# Substitutions in a minibinder against a DUF922 protein

The surface covered by the binder comprised an exposed, tyrosine-rich β-strand, a neighboring helix and nearby loops of the DUF922 domain-containing protein from *Cruoricaptor ignavus*. The 76-residue minibinder laid its second strand alongside that target strand. All structures and binding outcomes described here came from computational prediction, not measurement.

Target sequence: MKRLKKILLPFLLLFSVVAFAQNWSDYWTADGGKIHWGHFSGKPDPKANFAAYIYTNVYYQYDVAYYDRNIVKVRMKTTPLVSKRSWVKPNQKTAELLRHEQGHFNICQIFADDFRRKAEAATFSRANYHNEIKKMYIEFQRYYNAMDKKYDNQTNHGLHKGWQKSWNDWFRQQGY

Starting binder, the first lead: MDKDRIFDLEARISENGEERAVSIPLAFADDADESEIRAAFKKQMELLRAEFPDADKMDFYLYYVDEDGNDVHVRL

A model of the two together, with the target as the first chain:
């Protein structure tokens, strides 16, 4: 009886922390990295020339895994997010369009994984590691925002089938 | 739509000699006013304090990029 309660209590605390980290009022998480039209819960922009828009972001958390007088190393978790402001025009919820929007979320997932790996591999200064990690995040965010823009430019928002296939092949090679 | 305002709310948490941090993106429509933004920050900070009730110290920082492209950070 007491052994079972002792085991469950630490597990329940970890589950609560994870649940809190995933309970963002403005965002969806996507199970298995797969988006569906239910994630596009926002109001469509009637002036937009395209049928859908996905807004993505990356949540992160870390704790100090090692420190001495000079350096810090961290253990990090990242979570790619879909904003609840993401939208799709009525009667335009096609499988082809969803596949294109999945590409944007794939880039977000790549960002989240790359940032986590690089942050965990790095050493940071004892005196300034919080700011150093934030700076790294901002640099990664800029890099992947540029990739996201390139994706839409090359695919013409999914209308260029040849470029869309090339990007889909590349995502698959990356494991997405 | 290209005017969406995105902020990173960071909590720096000390608890029983352990250091950690959480960074939560907060997004607002381009027409959201300052009072709505401040209320959302206050609510999120309250949620974080409730999640870590035994923290010895919790400091909040806000990071964003301004209209001129400058990185801004402030302590709340």

## S23E/E51Q

Binder Ser23 paired its backbone with target Tyr60 and hydrogen-bonded to target Lys134, while binder Glu51 rested against target Phe20. With S23E/E51Q, affinity was predicted to fall sharply. The variant could not be placed reliably on the target. Glutamate might have been expected to suit a nearby lysine, but its longer side chain may have fitted poorly beside the paired strands.

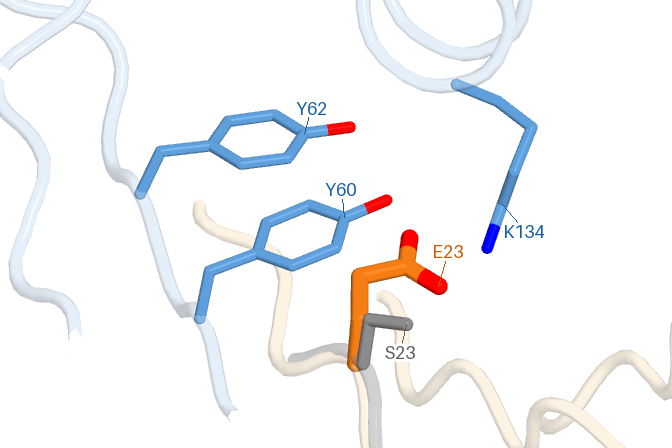
S23E near target Tyr60, Tyr62 and Lys134, with the old side chain gray, the new one orange and target residues blue. The close-ups each come from a single predicted structure, whose polar contacts are dashed; the discussion ignores those that don't recur across predictions.

## D8G/R20Q/V22N/F28R

Binder Arg20 and Val22 lay against target Asp63 and Tyr59, respectively. Binder Asp8 grazed target Lys134 and Tyr137, and binder Phe28 grazed target Arg85. The predicted result was a major setback. No dependable binding mode emerged. Glycine and asparagine both favor strands poorly and may have loosened the binder's sheet, though no substitution was isolated.

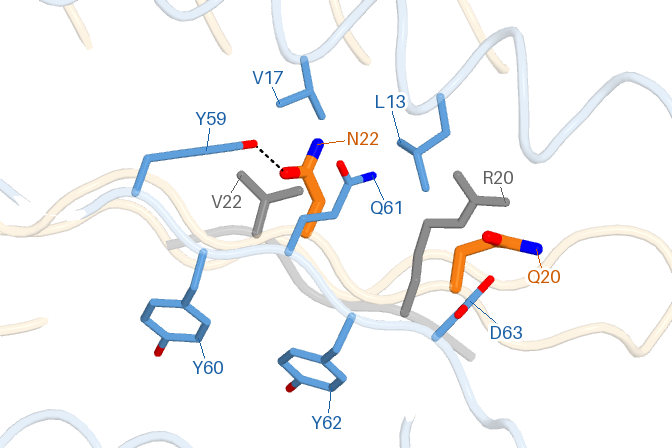
V22N and R20Q with target Tyr59, Tyr60, Gln61, Tyr62 and Asp63.

## I24F/E51G

Binder Ile24 touched target Tyr59, and binder Glu51 touched target Phe20. This variant was expected to bind about as well as the current lead, which stayed in place. Binder Phe24 reached target Trp24 and Tyr27 as well as Tyr59, while binder Gly51 only brushed target Ala21. Either both positions were tolerant, or the added aromatic contact offset the lost side chain.

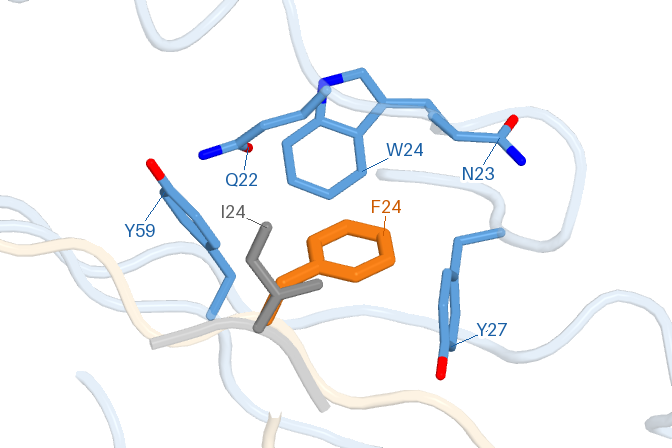
I24F among target Trp24, Tyr27 and Tyr59.

## D4N/R12Y

Binder Asp4 sat against target Tyr55 and formed a salt bridge with target Arg85. Binder Arg12 lay on target His130 and hydrogen-bonded to target Asn131. Following D4N/R12Y, the modelled binding was weaker. Both new residues kept the ring contacts but lost the polar ones. Target Lys134 also traded its hydrogen bond with binder Ser23 for a salt bridge with binder Glu10. Losing the links to the target helix may have mattered, although the two substitutions were not separated.

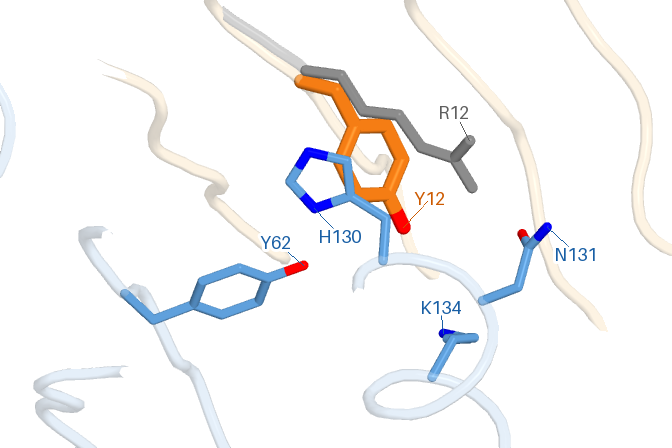
R12Y beside target Tyr62, His130, Asn131 and Lys134.

## E51M

Binder Glu51, next to target Phe20, was now changed alone. The binder bearing E51M was predicted to engage the target about as tightly as the current lead, and was not kept. The methionine settled against target Val17, Val18 and Ala21, and binder Met1 and Phe52 picked up target Tyr53 and Leu14, respectively. Extra hydrophobic contact here apparently added little.

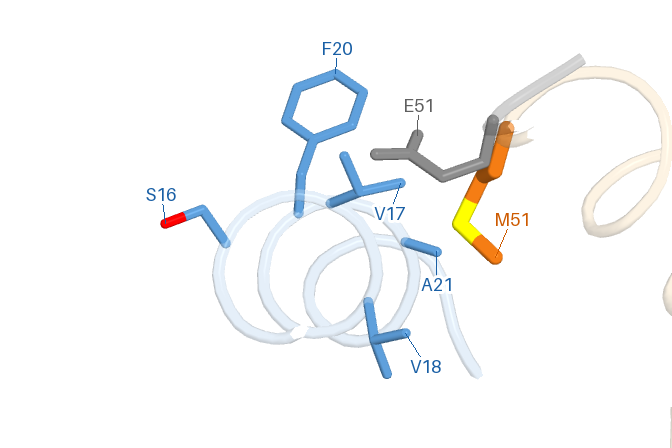
E51M near target Val17, Val18, Phe20 and Ala21.

## D8W/E51N

Binder Asp8 lightly touched target Lys134 and Tyr137, and binder Glu51 met target Phe20. Set against the current lead, this variant was a much weaker binder in the prediction. Binder Trp8 hydrogen-bonded to target Tyr137 and pressed against it and Gln141. Binder Asn51 only skimmed target Ser16 and Phe20, and binder Pro25 lost target Leu81. Since position 51 had accepted both glycine and methionine, the bulky tryptophan was the likelier cause, perhaps by shifting the binder.

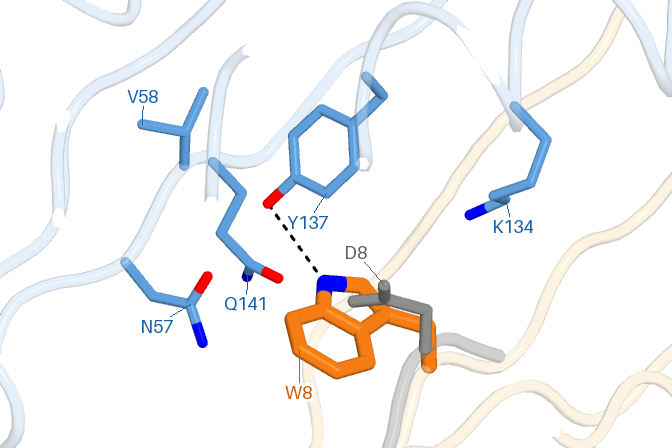
D8W facing target Lys134, Tyr137 and Gln141.

## S23F/E51Q/F52Y/Y63N

Binder Ser23 and Tyr63 both contacted target Lys134, with the serine also pairing with target Tyr60. Binder Glu51 touched target Phe20, and binder Phe52 had no consistent partner. With these substitutions, predicted affinity dropped steeply. The complex had no trustworthy arrangement. Losing a small hydrogen-bonding side chain at 23 and a ring at 63 may have left the target helix unsupported.

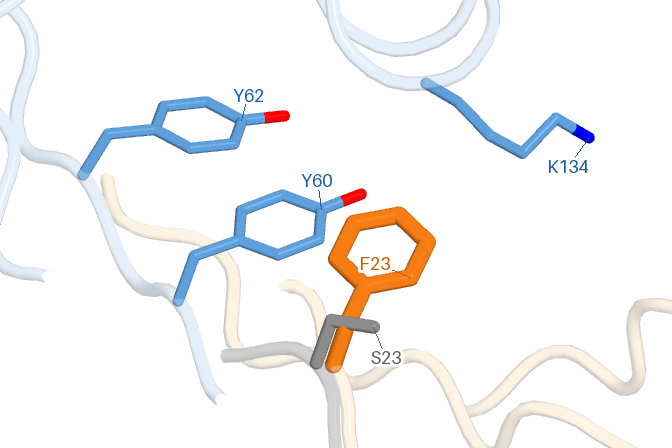
S23F beside target Tyr60, Tyr62 and Lys134.

## I6K

Binder Ile6, on the first strand, made only glancing contact with target Asn57. The predicted result was an improvement, and I6K became the current lead. The lysine lightly touched target Thr56 and Asn57, too small a change to explain the gain. A side chain with a polar tip may simply have suited these polar neighbors better than isoleucine.

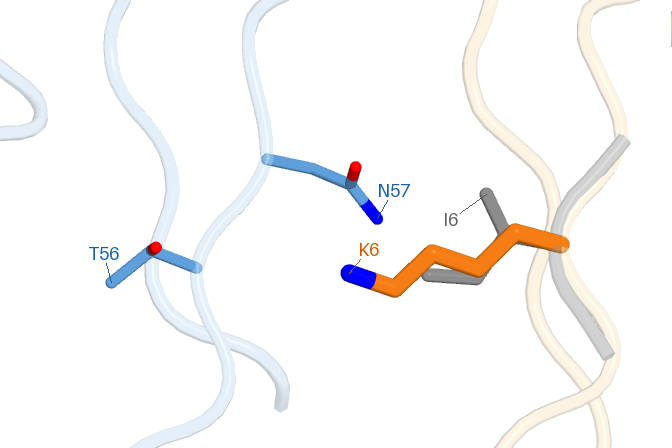
I6K next to target Thr56 and Asn57.

## D4Q/E10F/R12Y/Y63R

Binder Asp4 contacted target Tyr55 and Arg85, and binder Arg12 contacted target His130 and Asn131. Binder Glu10 grazed target Tyr62, His130 and Lys134, while binder Tyr63 lay on target Ile138. This variant was expected to bind far less tightly than the current lead. Its position on the target was left uncertain. Three substitutions faced the target helix, and an arginine near target Lys134 and Arg142 could have been repelled, but the cause remained unresolved.

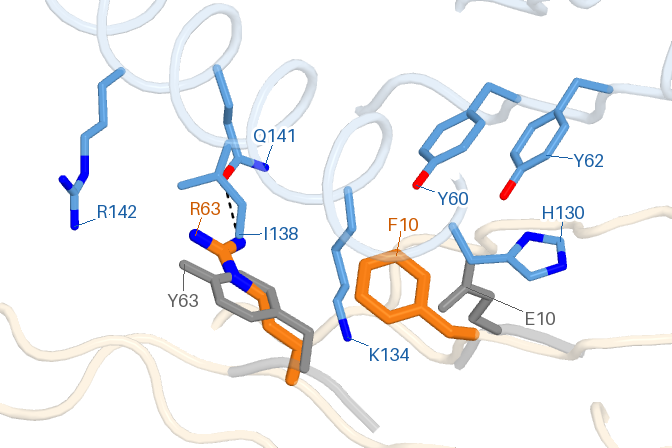
Y63R and E10F with target Tyr62, His130, Lys134, Ile138 and Arg142.

## D4M/A27L

Binder Asp4 touched target Tyr55 and paired with target Arg85, while binder Ala27 scarcely reached target Tyr27 and Asn57. Following D4M/A27L, the modelled binding was stronger, and both substitutions were carried forward. Binder Met4 lay against target Tyr55 and Arg85. Binder Leu27 also covered Tyr55, and its backbone hydrogen-bonded to Arg85. Binder His73 gained target Lys134. Together, the two nonpolar side chains probably buried the tyrosine well enough to make the salt bridge dispensable.

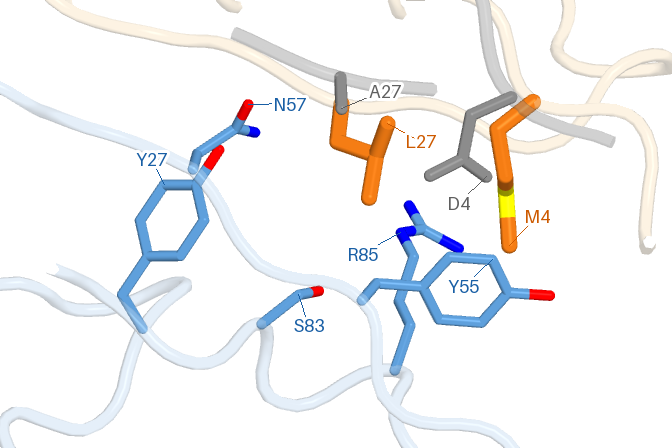
A27L and D4M around target Tyr55, Asn57 and Arg85.

## E19H/S23N/L26F/E51Q

Binder Glu19 and Ser23 paired through their backbones with target Val64 and Tyr60, and the serine also bonded to target Lys134. Binder Leu26 brushed target Tyr27, and binder Glu51 had no lasting contact in this lead. The binder bearing all four substitutions was predicted to engage the target more tightly, and became the current lead.

Binder His19, Asn23 and Phe26 preserved their predecessors' contacts, while binder His73 lost target Lys134. Binder Gln51 nestled against target Phe20 and Ala21 and hydrogen-bonded to the backbone of target Ala19 and Ala21. Its amide, which can both donate and accept hydrogen bonds, offered a plausible but unisolated explanation. E51Q had also appeared in two much poorer variants, which shifted suspicion to their other changes, including those at position 23.

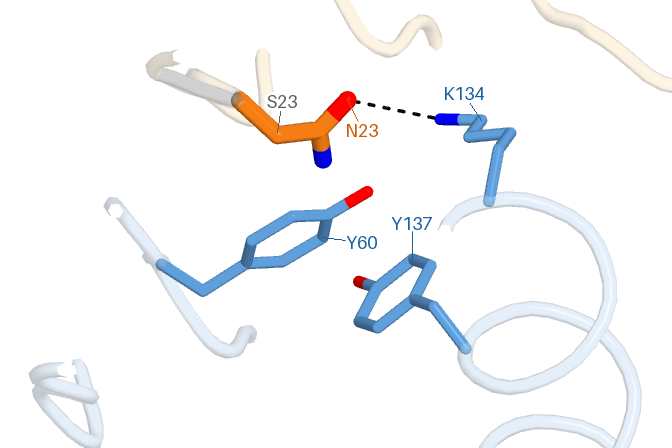
S23N beside target Tyr60, Lys134 and Tyr137.

## D8E/D71E

In the current lead, binder Asp8 and Asp71 formed salt bridges with target Lys134 and Arg142, respectively. Set against it, this variant was a roughly equivalent binder in the prediction and was not adopted. Binder Glu8 hydrogen-bonded to target Tyr137 and Gln141, while binder Glu71 and Glu10 paired with target Lys134. That lysine lost its bond to binder Asn23 and lay close to the like charge of binder Arg12, and binder Tyr63 left target Ile138. The gains and losses seemed to cancel.

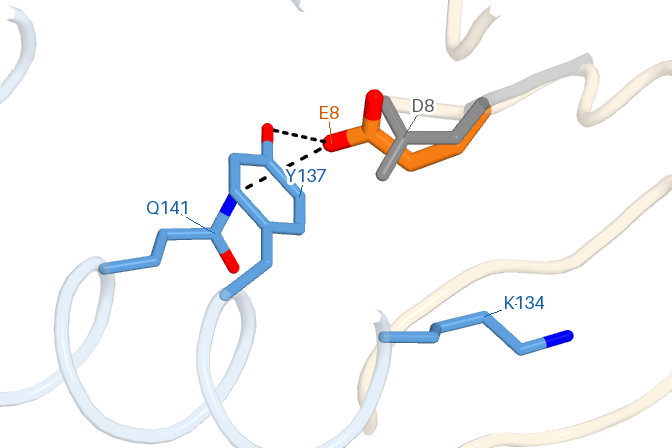
D8E near target Lys134, Tyr137 and Gln141.

## E18Q

Binder Glu18, on the second strand, had no persistent target contact. With E18Q, affinity was predicted to hold steady, and the lead was unchanged. The glutamine found no partner either, suggesting that this charge mattered little.

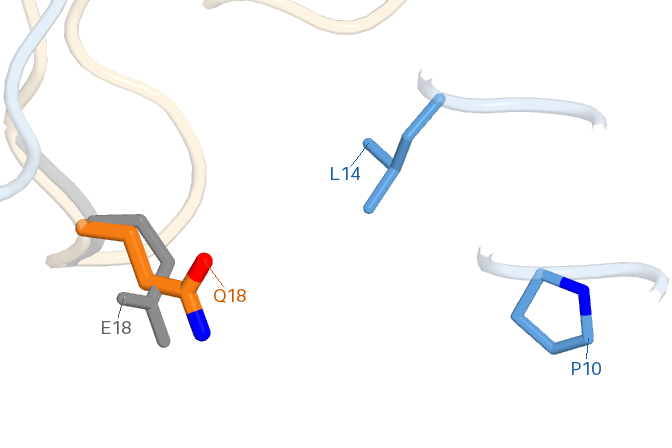
E18Q with target Pro10 and Leu14.

## K6Y

Binder Lys6 hydrogen-bonded to target Asn57 in the current lead. The predicted result was a neutral change, so lysine stayed. The tyrosine leaned against Asn57 instead, and binder Leu27 gained contact with target Arg85. Positive charge therefore seemed unnecessary at position 6, where both long, polar-tipped side chains served.

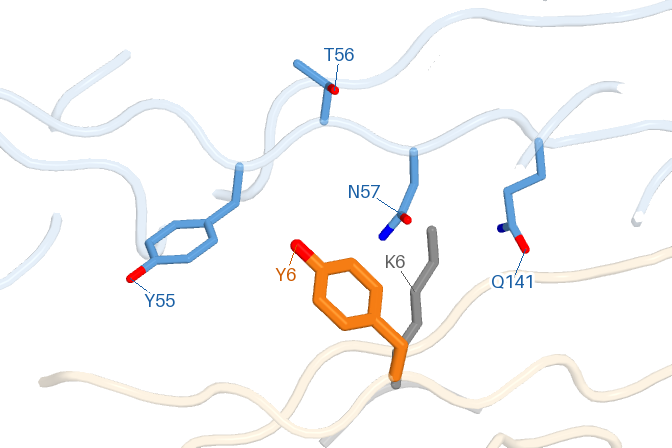
K6Y near target Tyr55, Thr56, Asn57 and Gln141.

## E18R/V22A/N23F/Q44N

Binder Glu18 lacked a partner, and binder Val22 touched target Tyr59 and Gln61. Binder Asn23 bonded to target Tyr60 and Lys134, and binder Gln44 to the backbone of target Ala21 and Asn23. This variant was expected to bind far less tightly than the current lead.

Binder Arg18 gained a salt bridge with target Asp63, but binder Ala22 lost target Gln61 and the shorter binder Asn44 lost its hold on the target loop. Binder Phe23 kept the strand pairing and lay against target Lys134 and Tyr137. That lysine gained binder His73 but lost its hydrogen bond from position 23 and its contacts with binder Asp8 and Tyr63. Crowding by the ring and the shortened side chains may each have contributed.

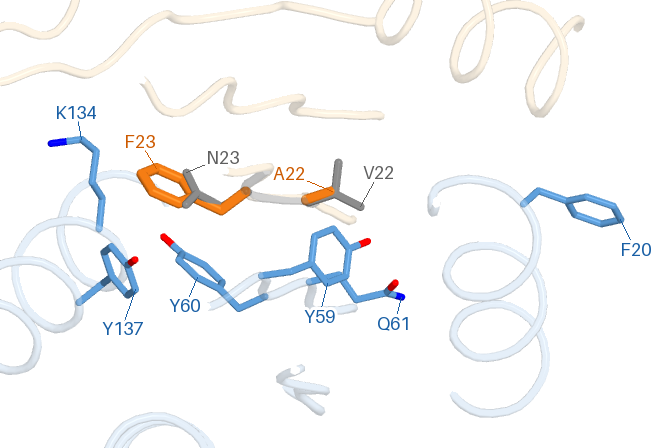
N23F and V22A with target Tyr59, Tyr60, Gln61, Lys134 and Tyr137.

## What the target wanted from a binder

The best design carried D4M/I6K/E19H/S23N/L26F/A27L/E51Q. It was predicted to bind far better than the start, with a confidently modelled interface.

Final binder: MDKMRKFDLEARISENGEHRAVNIPFLFADDADESEIRAAFKKQMELLRAQFPDADKMDFYLYYVDEDGNDVHVRL

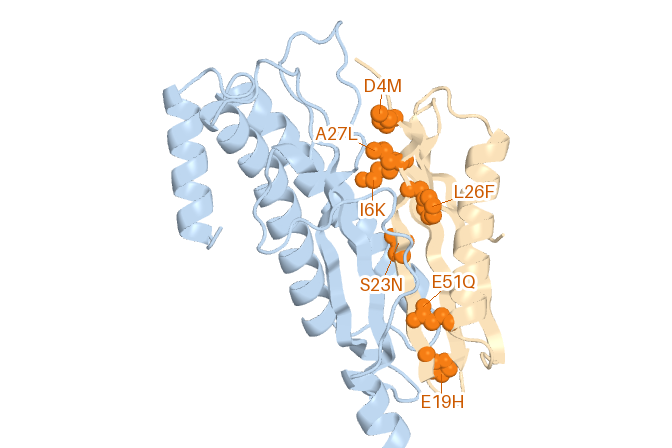
The final complex, with the target pale blue, the binder pale orange and side chains that differ from the start shown as orange spheres.

The predictions favored an intact strand pairing, with the backbones of binder positions 19, 21 and 23 bonded to target Val64, Tyr62 and Tyr60. Binder Val22, Ile24 and Pro25 supplied nonpolar cover for target Tyr59, and binder Arg20 paired with target Asp63. Nearby, the favored choices were hydrophobic side chains at binder positions 4 and 27 over target Tyr55, and lysine or tyrosine at 6 beside target Asn57.

Facing the target helix, the better-predicted designs had serine or asparagine at 23, acidic residues at 8 and 71, arginine at 12 and tyrosine at 63. Glutamines at 44 and 51 reached the backbone of the target loop around Ala21, although 51 tolerated other residues.

The predictions argued against glutamate or phenylalanine at binder position 23, glycine or tryptophan at 8, tyrosine at 12, and giving up Val22 or Tyr63. Each was tested only alongside other substitutions, so these cautions remained inferences.